# Reshaping a nanobody's contacts with a PIN domain-containing protein

The target is a PIN domain-containing protein from a Planctomycetota bacterium.

Target sequence: MKPVLPDLDIWLKSFSRQDPDPLVVHGFKHGVERRQVFLFGLVRQALLARTRDDRQFARLTRVLSGFPDVTVLSHDHVRAAELVQMLRRQRRTVSPWQALLWAVAERSGGAIWSGERTWGPLAAAGCPVSSSPPG

Starting nanobody sequence, numbered sequentially along the chain: QVQLVESGGGLVQAGGSLRLSCAASGSIDGIVTMGWYRQAPGKERELVAAIAVFFGDTYYADSVKGRFTISRDNAKNTVYLQMNSLKPEDTAVYYCAANDLLRGYDYWGQGTQVTVSS

This is the structural model for those sequences.
């Protein structure tokens, strides 16, 4: 099974049922059951930073430690910079976050999962990303 | 293993109020969402209200907005549903539910009957 790397939007929807999205809820649950869901380090940081007290921070740290991490290497940062330059020549924008997640997904053979529209142009440029749960 | 224990259901006249409680115990670290579903006879179970355990965001079905309030006591791992201005159409069995992110399981309470008389 290849790794699934949900971006922040997917993780937040899985933690919050403000407007339940059945595809996200069921897809995330299936990915967890199959041990496919990997946690990108910047997403881990962003989730933990949202907690408001030490007790919830400690508890969320324990919960997130149950997900396999994708190690970021120095080469991933170099590859991310290459992707930024490539996309600039195509007149496409990419954030540092997106470029690094792309580089990590590419190296790990993983698939990015996000419903954010800013990924659309990147998918067209070859980014391994989908708005649907991979699998 | 997670146990959810509901309390607070009963019979009330239209316009009245009830407060439901749901206490979570056991291996609760992975619970990310707690909430309330209801099922009236002959109808599908529907989500009524939910609260995100770690971030505090809340959700309400349109039919209960402005009348119901969900809240959580972090220290007791207990979720409350304050139901005001109750209507006969709120009559249902109310189920506490919790979602476990790490294990991918949903947990359910046994349900508590709420009956709203005219």
């Amino acid at each position: 099974m290849k790794p699934v790397l949900p971006d922040l939007d997917i993780w937040l929807k899985s933690f919050s049922r403000q407007d339940p999205d059945p595809l996200v809820v069921h897809g995330f649950k299936h990915g967890v059951e199959r041990r496919q869901v990997f946690l990108f380090g910047l997403v881990r940081q962003a989730l933990l930073a949202r907690t408001r007290d030490d007790r919830q921070f400690a508890r969320l740290t324990r919960v997130l430690s149950g997900f396999p991490d994708v190690t970021v290497l120095s080469h991933d940062h170099v590859r991310a910079a290459e992707l930024v330059q490539m996309l600039r020549r195509q007149r496409r924008t990419v954030s540092p976050w997106q470029a690094l997640l792309w580089a990590v997904a590419e190296r790990s053979g993983g698939a990015i999962w996000s419903g954010e529209r800013t990924w659309g142009p990147l998918a067209a440029a070859g980014c391994p990303v989908s708005s649907s749960p991979p699998g | 293993q997670v146990q959810l224990v509901e309390s607070g259901g009963g019979l009330v006249q239209a316009g009245g109020s009830l407060r439901l409680s749901c206490a979570a115990s056991g291996s609760i670290d992975g619970i990310v969402t707690m909430g309330w579903y209801r099922q009236a006879p002959g109808k599908e179970r529907e989500l009524v209200a939910a609260i995100a355990v770690f971030f505090g965001d809340t959700y309400y079905a349109d039919s209960v907005k402005g009348r119901f309030t969900i809240s959580r006591d972090n220290a007791k791992n207990t979720v409350y549903l304050q139901m005001n201005s109750l209507k006969p159409e709120d009559t249902a069995v109310y189920y506490c539910a919790a979602n476990d992110l790490l294990r991918g399981y949903d947990y359910w309470g046994q349900g508590t009957q709420v009956t709203v008389s005219s």

Nothing here is measured in a laboratory: the structures are computed, and each effect is called from how a structure prediction model scores the interface.

## 1. Position 32 in CDR1

The first mutant carries p.Val32Phe. Computed binding goes down sharply. In the parent sequence, Val32 sits in CDR1 and rests against the target's Phe15, a helix residue. With phenylalanine in its place, the model settles on no trustworthy arrangement, so the new contacts cannot be read. A likely reason is size: phenylalanine is much bulkier than valine and may not fit in the space beside Phe15. The parent sequence keeps Val32.

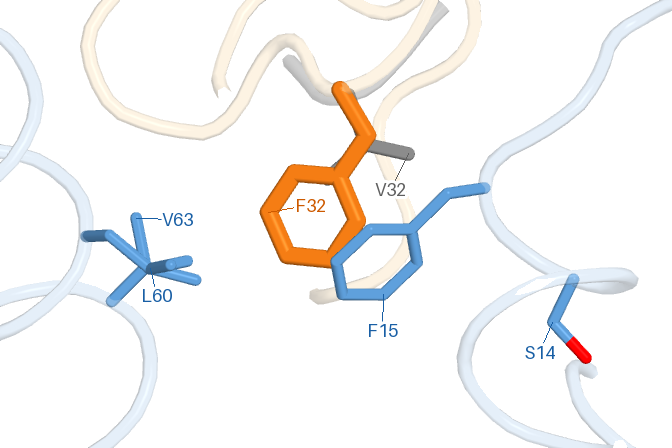
Binder position 32 as valine (gray) and phenylalanine (orange), with the target's Ser14, Phe15, Leu60 and Val63 in blue. Each close-up shows one of several predicted models, with close polar atoms joined by dashes; the description keeps to bonds found in a majority of the models.

## 2. Positions 59, 101 and 104

This mutant combines p.Tyr59His/p.Leu101Asn/p.Gly104Thr, and computed binding goes down. Tyr59, in CDR2, lies against the target's Gln18. Leu101, in CDR3, nestles among the target's Ser14, Phe15, Phe28 and Phe67, while Gly104, also in CDR3, only grazes Lys29, Val32 and Glu33. None of the three replacements has a reliable modelled position. Asparagine is polar where leucine is greasy, which probably suits the phenylalanines around position 101 poorly. Still, the mutations come together, so the drop cannot be assigned to any one of them. The parent sequence is unchanged.

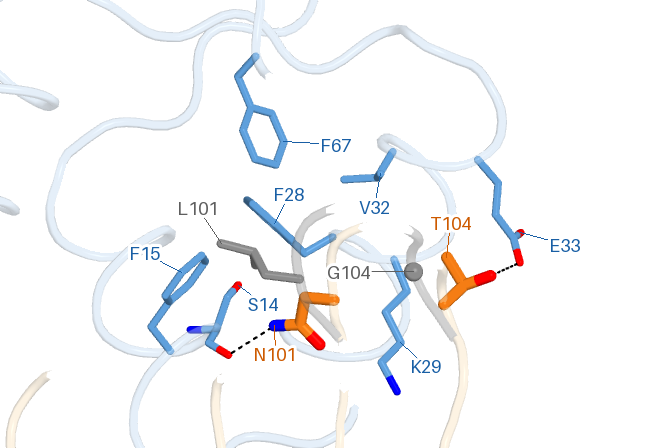
Binder mutations p.Leu101Asn and p.Gly104Thr, with the target's Ser14, Phe15, Phe28, Lys29, Val32, Glu33 and Phe67.

## 3. Position 33 in CDR1

Here the mutation is p.Thr33Lys, and computed binding stays about level. The side chain of Thr33 forms an H-bond to the backbone of the target's Phe15 and also contacts Arg17, a loop residue. Lysine gives up the H-bond but still lies along Arg17. Perhaps its longer side chain makes up in contact for what is lost in polar bonding, even though lysine and arginine are both positively charged. With no gain to carry forward, Thr33 stays in the parent sequence.

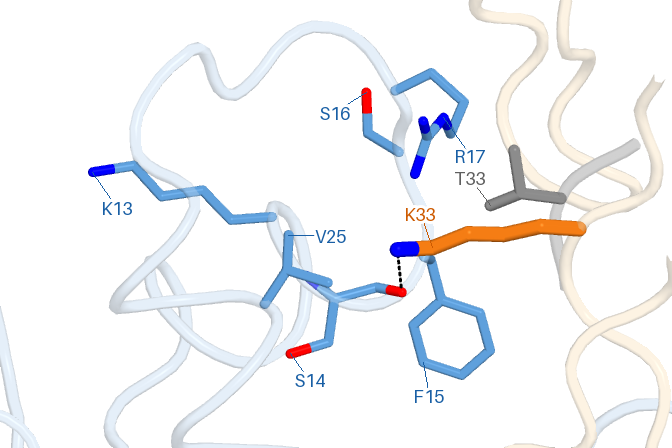
Binder mutation p.Thr33Lys, with the target's Lys13, Ser14, Phe15, Ser16, Arg17 and Val25.

## 4. Position 104 in CDR3

The next mutant has p.Gly104Phe, and computed binding goes up. Glycine has no side chain and makes only glancing contact with the target's Lys29, Val32 and Glu33. Phenylalanine lies against Val25, Phe28 and Lys29, all on the target's helices. Elsewhere, the side chain of the binder's Thr33 gains an H-bond to the backbone of the target's Arg17. The improvement plausibly comes from filling a largely hydrophobic site with an aromatic ring. Phe104 is carried into the parent sequence.

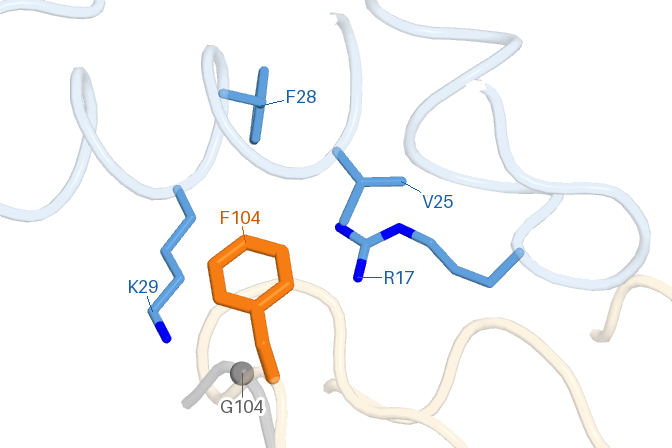
Binder mutation p.Gly104Phe, with the target's Arg17, Val25, Phe28 and Lys29.

## 5. Positions 100, 102 and 104

Three CDR3 mutations arrive together: p.Asp100Glu/p.Leu102Thr/p.Phe104Tyr. Computed binding probably goes down, though the call is not certain. Asp100 merely brushes the target's Arg17, whereas the backbone of Glu100 forms an H-bond to it. Thr102 keeps the contact that Leu102 has with Phe67. Tyr104, however, touches only Lys29, losing the contacts that Phe104 makes with Val25 and Phe28. That lost hydrophobic contact may outweigh the new H-bond, but the mutant does not separate the three effects. The parent sequence retains Asp100, Leu102 and Phe104.

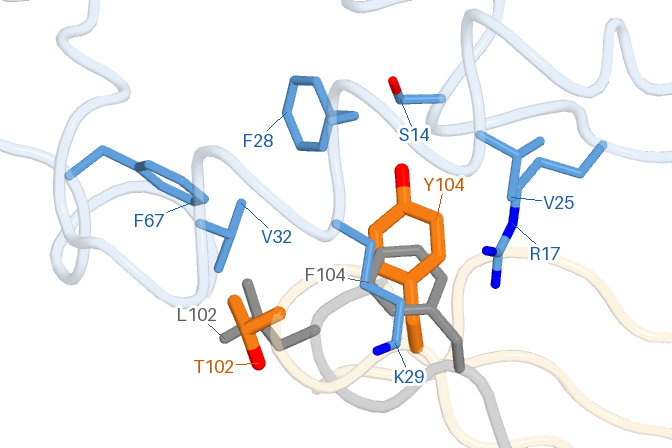
Binder mutations p.Leu102Thr and p.Phe104Tyr, with the target's Ser14, Arg17, Val25, Phe28, Lys29, Val32 and Phe67.

## 6. Position 99 in CDR3

This mutant changes one residue, p.Asn99Leu. Computed binding goes down sharply. Asn99 lies against the target's Arg17 in the parent sequence. Once leucine replaces it, the model offers no dependable pose. The mutation trades a polar side chain for a hydrophobic one of similar size, but without readable new contacts the size of the fall remains unexplained. What the result does show is that leucine is unfavorable here when Leu102 and Phe104 are its neighbors. Asn99 stays.

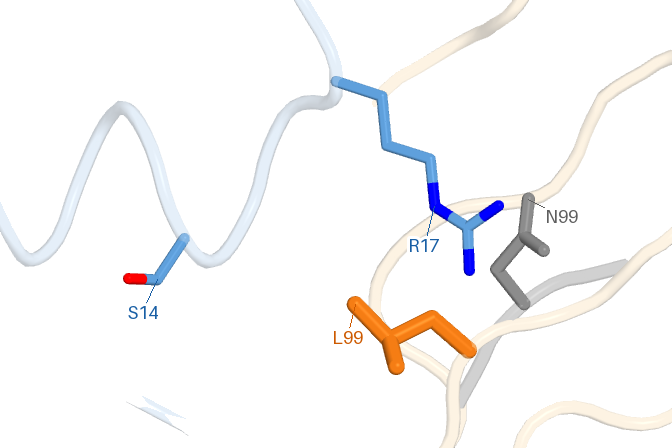
Binder mutation p.Asn99Leu, with the target's Ser14 and Arg17.

## 7. Positions 99, 102 and 104

The mutant p.Asn99Leu/p.Leu102Thr/p.Phe104Tyr again alters CDR3, and computed binding goes up. Leu99 now reaches the target's Phe15 as well as Arg17. Thr102 draws back to light contact with Val32, Val63 and Phe67. Tyr104 lies among Ser14, Arg17, Val25, Phe28, Lys29 and Val32, and its side chain forms H-bonds to the backbone of Ser14 and to Arg17.

The rest of the interface shifts too. The binder's Phe55 gains contact with the target's Thr51 and a backbone H-bond to Arg52, while Thr33 loses its H-bond to the backbone of Arg17 and Phe54 loses touch with Phe15. Tyrosine probably helps by pairing an aromatic ring with a polar hydroxyl. Because Leu99 alone does badly, the gain belongs to the combination. All three mutations enter the parent sequence.

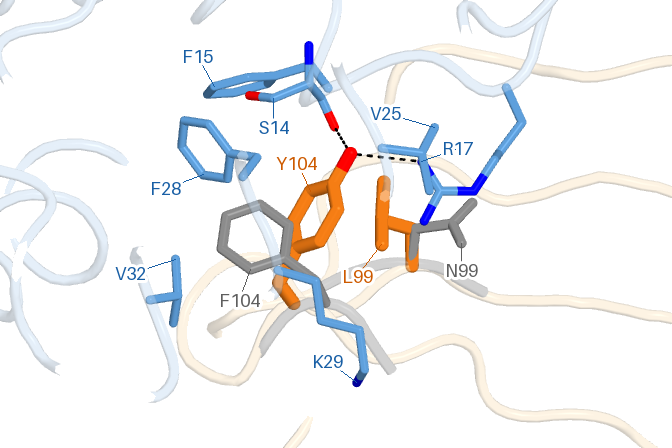
Binder mutations p.Asn99Leu and p.Phe104Tyr, with the target's Ser14, Phe15, Arg17, Val25, Phe28, Lys29 and Val32.

## 8. Position 30 in CDR1

With p.Gly30Ala, computed binding is essentially unchanged. Gly30 skims the target's Val63, and the methyl group of alanine makes firmer contact with it. The binder's Thr102 also settles against Phe67. In exchange, the binder's Asp29 loses its salt bridge with the target's Arg62. A little added hydrophobic contact may be offset by the lost charge pairing. Gly30 remains in the parent sequence.

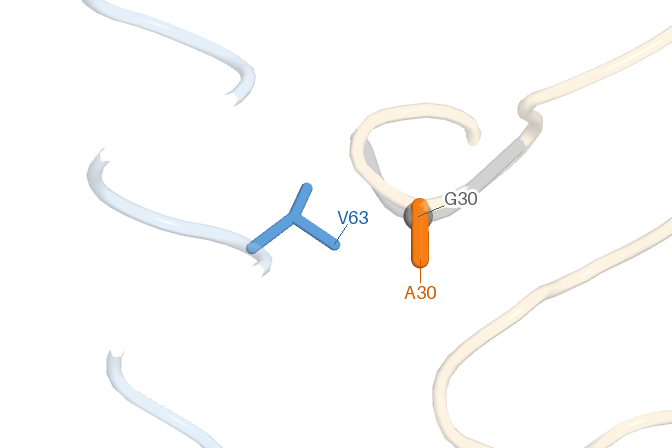
Binder mutation p.Gly30Ala, with the target's Val63.

## 9. Position 56 in CDR2

The mutation p.Gly56Ser adds one small polar side chain, and computed binding goes down sharply. Both glycine and serine do no more than skim the target's Arg52. The one recorded loss is the salt bridge between the binder's Asp29 and the target's Arg62, yet the p.Gly30Ala mutant loses the same bridge at no apparent cost. The contacts therefore do not explain this result. The parent sequence keeps Gly56.

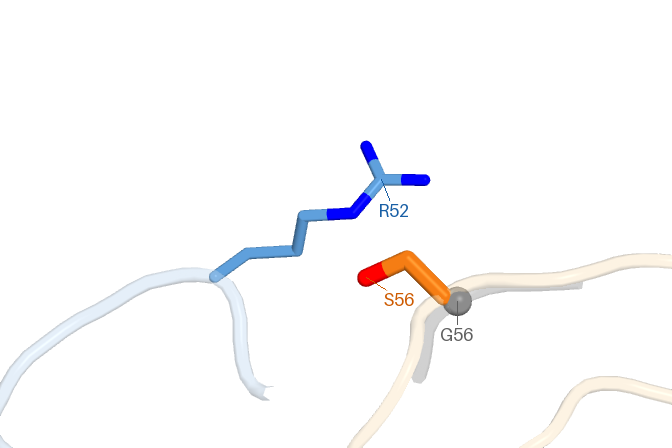
Binder mutation p.Gly56Ser, with the target's Arg52.

## 10. Positions 99, 100 and 104

This mutant carries p.Leu99Gly/p.Asp100Glu/p.Tyr104Phe in CDR3. Computed binding goes down sharply. Gly99 has no steady contact with the target, where Leu99 touches Phe15 and Arg17. The backbone of Glu100 gains an H-bond to Arg17. Phe104 keeps Val25 and finds His26, but the H-bonds of Tyr104 disappear along with most of its other contacts. The binder's Thr33 also loses its H-bond to the backbone of Phe15. Removing both a hydrophobic side chain and a hydroxyl probably weakens the CDR3 contact, though the share of each is unknown. None of the mutations is kept.

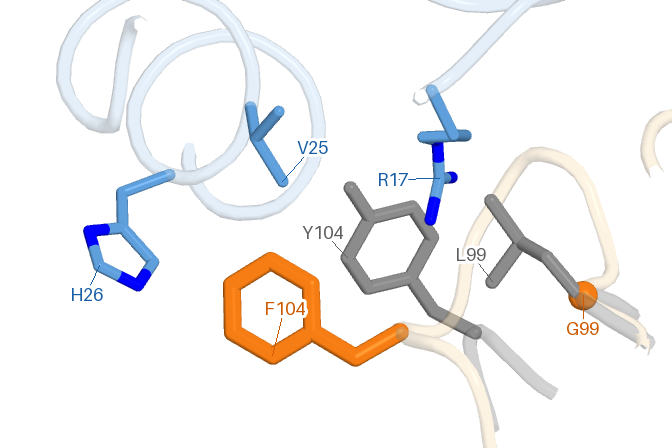
Binder mutations p.Leu99Gly and p.Tyr104Phe, with the target's Arg17, Val25 and His26.

## 11. Positions 28, 29 and 99

Two CDR1 mutations join one in CDR3: p.Ile28Phe/p.Asp29Asn/p.Leu99Arg. Computed binding goes down sharply. In the parent sequence, the backbones of Ile28 and Asp29 each form an H-bond to the target's Arg59, and the side chain of Asp29 forms salt bridges with Arg59 and Arg62. Leu99 rests on Phe15 and Arg17. The mutant has no clear modelled pose. Charge is a reasonable suspect, since asparagine removes a negative charge facing two arginines and Arg99 adds a positive one near Arg17. The mutations are not separated, and the parent sequence stands.

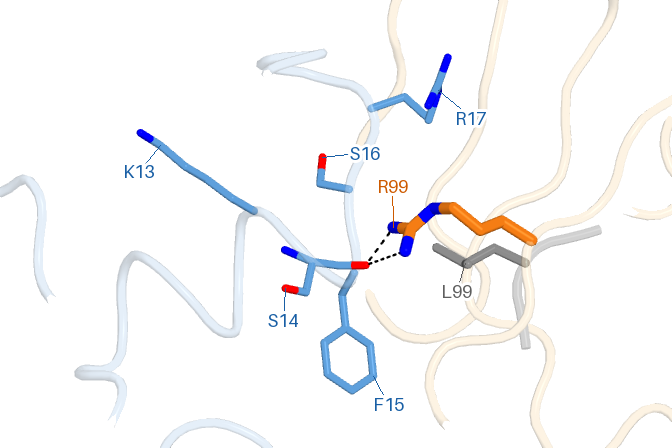
Binder mutation p.Leu99Arg, with the target's Lys13, Ser14, Phe15, Ser16 and Arg17.

## 12. Positions 33, 54 and 101

The mutant p.Thr33Phe/p.Phe54Gly/p.Leu101Phe touches CDR1, CDR2 and CDR3 at once, and computed binding goes down sharply. Thr33 supplies the side-chain H-bond to the backbone of the target's Phe15. Phe54 covers Gln56, Arg59 and Leu60, and Leu101 sits against Phe15, Val63 and Phe67. The model gives no firm placement for the replacements. Glycine cannot reproduce the broad contact of Phe54, which may contribute, but the other two mutations could matter as much. The parent sequence is kept.

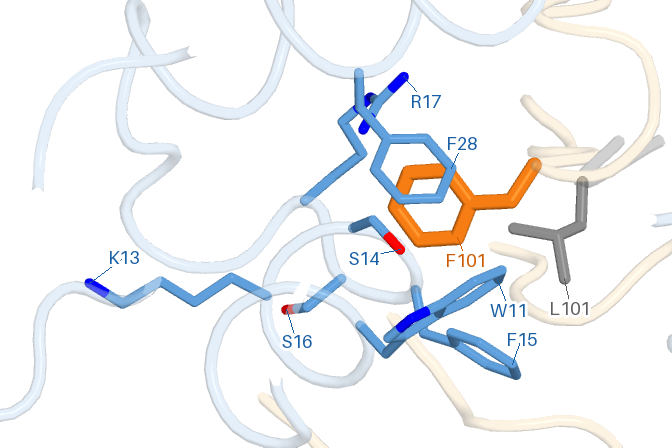
Binder mutation p.Leu101Phe, with the target's Trp11, Lys13, Ser14, Phe15, Ser16, Arg17 and Phe28.

## 13. Positions 30, 56 and 101

Next comes p.Gly30Tyr/p.Gly56Pro/p.Leu101Ile, one mutation in each CDR. Computed binding goes down sharply, although several contacts look healthy. Tyr30 lies on the target's Val63, Pro56 grazes Arg50, and Ile101 touches Ser14, Phe15, Phe28 and Phe67. The losses are elsewhere: the backbone H-bond from the binder's Asp29 to Arg59, and both the backbone H-bond from Phe55 to Arg52 and its contact with Thr51. Losing these polar links may account for part of the drop, but no single mutation can be blamed. The parent sequence is unchanged.

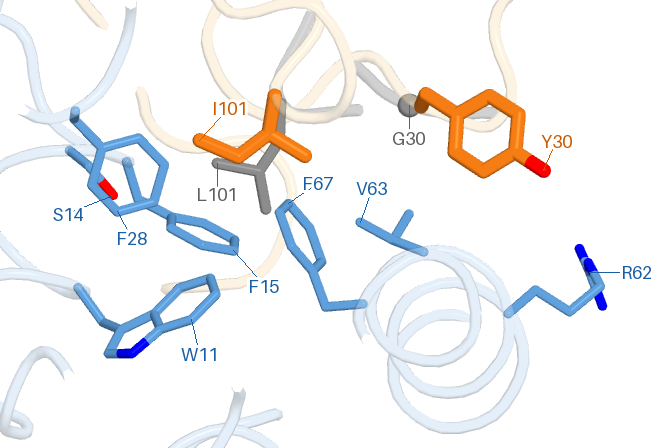
Binder mutations p.Gly30Tyr and p.Leu101Ile, with the target's Trp11, Ser14, Phe15, Phe28, Arg62, Val63 and Phe67.

## 14. Position 29 in CDR1

The single mutation p.Asp29Asn tests this position by itself, and computed binding goes down. Asp29 forms salt bridges with the target's Arg59 and Arg62, and its backbone forms an H-bond to Arg59. Asn29 keeps none of these and only skims Val63. The two side chains are nearly the same size, so the missing negative charge is the likeliest cause. Asp29 stays in the parent sequence.

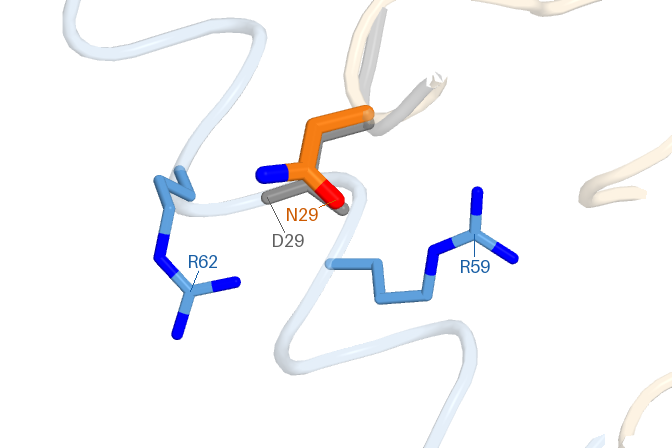
Binder mutation p.Asp29Asn, with the target's Arg59 and Arg62.

## 15. Position 101 in CDR3

In this mutant, p.Leu101Glu stands alone. Computed binding goes down sharply. Leu101 lies against the target's Phe15, Val63 and Phe67, a thoroughly hydrophobic group. With glutamate, no convincing pose emerges. A negatively charged side chain is probably costly to bury among such neighbors. Leu101 remains.

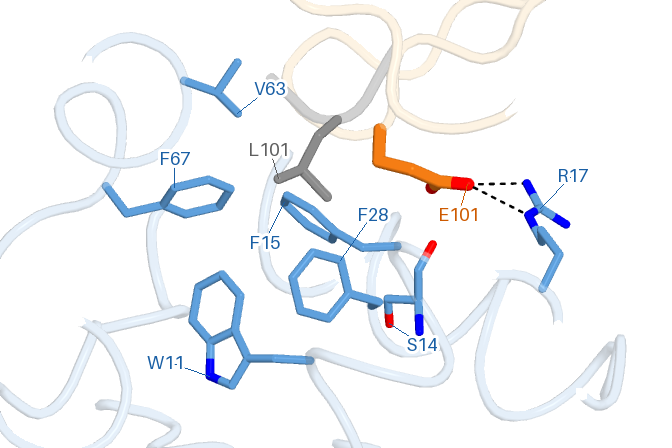
Binder mutation p.Leu101Glu, with the target's Trp11, Ser14, Phe15, Arg17, Phe28, Val63 and Phe67.

## 16. Positions 33, 99 and 104

The combination is p.Thr33Ser/p.Leu99Gly/p.Tyr104Phe, and computed binding goes down sharply. Ser33 contacts the target's Ser16 but loses the H-bond to the backbone of Phe15. Gly99 makes only passing contact with Arg17 and Gln18. Phe104 touches Arg17, Lys29 and Val32, without the H-bonds of Tyr104 or its contacts with Ser14, Val25 and Phe28. New contacts from the binder's Phe54 and Phe55 do not rescue the score. All three replacements are smaller or less polar than the originals, which fits a thinner interface, but their effects cannot be told apart. The parent sequence stands.

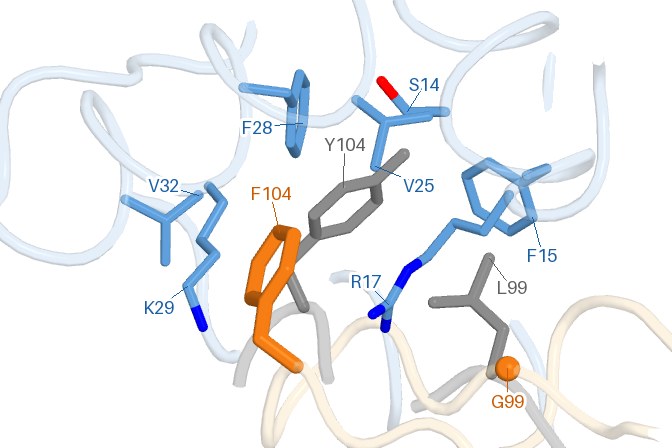
Binder mutations p.Leu99Gly and p.Tyr104Phe, with the target's Ser14, Phe15, Arg17, Val25, Phe28, Lys29 and Val32.

## 17. Position 52 in CDR2

The mutation p.Ala52Asn replaces a small hydrophobic side chain with a polar one. Computed binding goes up. Ala52 has no steady contact with the target in the parent sequence, and Asn52 makes only slight contact with Phe15. So faint a touch does not explain the gain, and the cause is best left open. Asn52 joins the parent sequence.

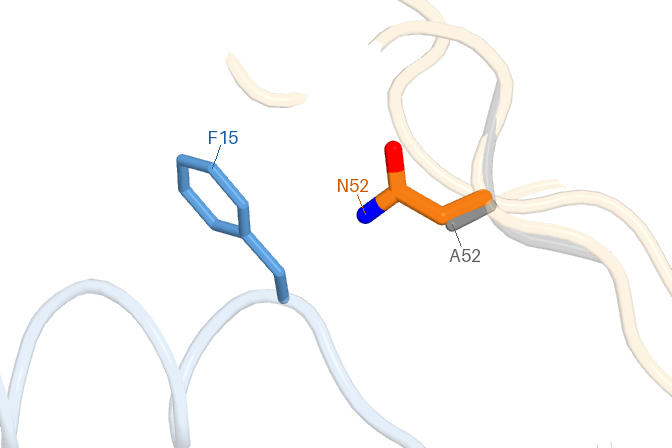
Binder mutation p.Ala52Asn, with the target's Phe15.

## 18. Position 33 in CDR1

This mutant has p.Thr33Ser alone, and computed binding goes down sharply. The H-bond from Thr33 to the backbone of the target's Phe15 is lost, and Ser33 makes only light contact with Phe15 and Arg17. Nearby, the binder's Leu99 leaves Phe15 and Tyr104 loses its H-bond to Arg17. Serine still has a hydroxyl but lacks threonine's methyl group, so the smaller side chain may hold its place less well. Thr33 stays.

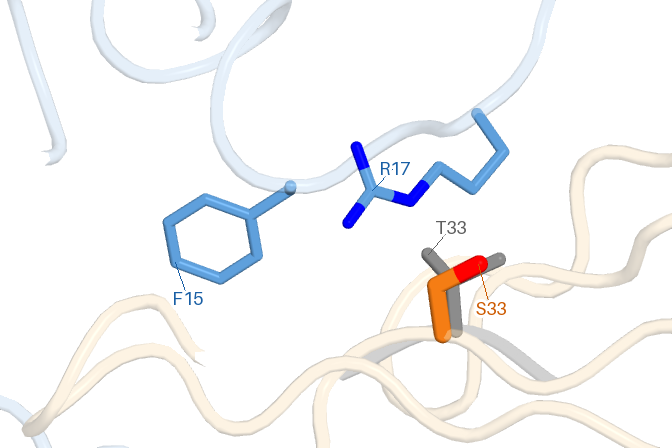
Binder mutation p.Thr33Ser, with the target's Phe15 and Arg17.

## The best design

The best design is the parent sequence as it now stands, with Asn52, Leu99, Thr102 and Tyr104 in place of the original residues. Its computed binding is far above that of the starting nanobody.

Final nanobody sequence: QVQLVESGGGLVQAGGSLRLSCAASGSIDGIVTMGWYRQAPGKERELVAAINVFFGDTYYADSVKGRFTISRDNAKNTVYLQMNSLKPEDTAVYYCAALDLTRYYDYWGQGTQVTVSS

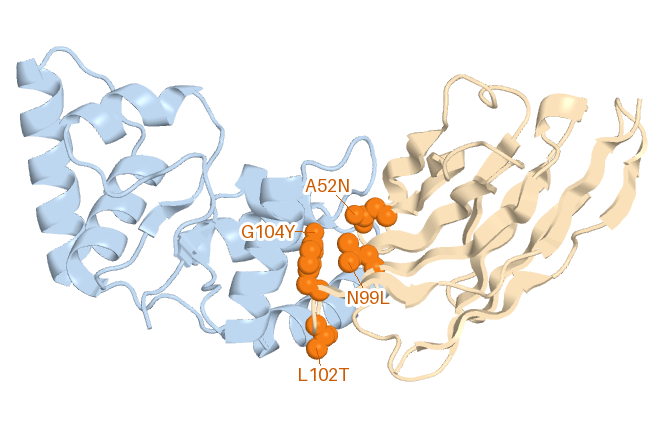
The whole final complex, with the target in pale blue, the binder in pale orange and the side chains that differ from the start as orange spheres.

## What this target wants from a binder

The predictions favor a hydrophobic and aromatic core ringed by a few well-placed polar groups. At the center, Leu101 meets the target's Phe15, Val63 and Phe67. Glutamate there is strongly unfavorable on its own, while asparagine, phenylalanine and isoleucine appear only in losing combinations. Val32 also faces Phe15, and the larger phenylalanine is disfavored.

Position 104 wants a large aromatic side chain. Phenylalanine improves on glycine, and tyrosine does well alongside Leu99 and Thr102, where it adds H-bonds to Ser14 and Arg17. Leu99 depends on its setting: it fails beside Leu102 and Phe104 and succeeds in that trio.

On the polar side, Asp29 should keep its negative charge facing the target's Arg59 and Arg62. Thr33 is best retained in the final setting, where serine is costly, although lysine is tolerated in the starting sequence. Phe54 and Phe55 provide broad CDR2 contact. Removing Phe54 is tried only alongside other mutations, and Phe55 is never varied.

Some preferences lack a clear reason. Asn52 is favored despite its slight contact, and Gly56 is best left alone, whereas Gly30 accepts alanine. Above all, the predictions advise against placing charge in the hydrophobic core, taking the negative charge from position 29, or judging a CDR3 mutation without regard to its neighbors.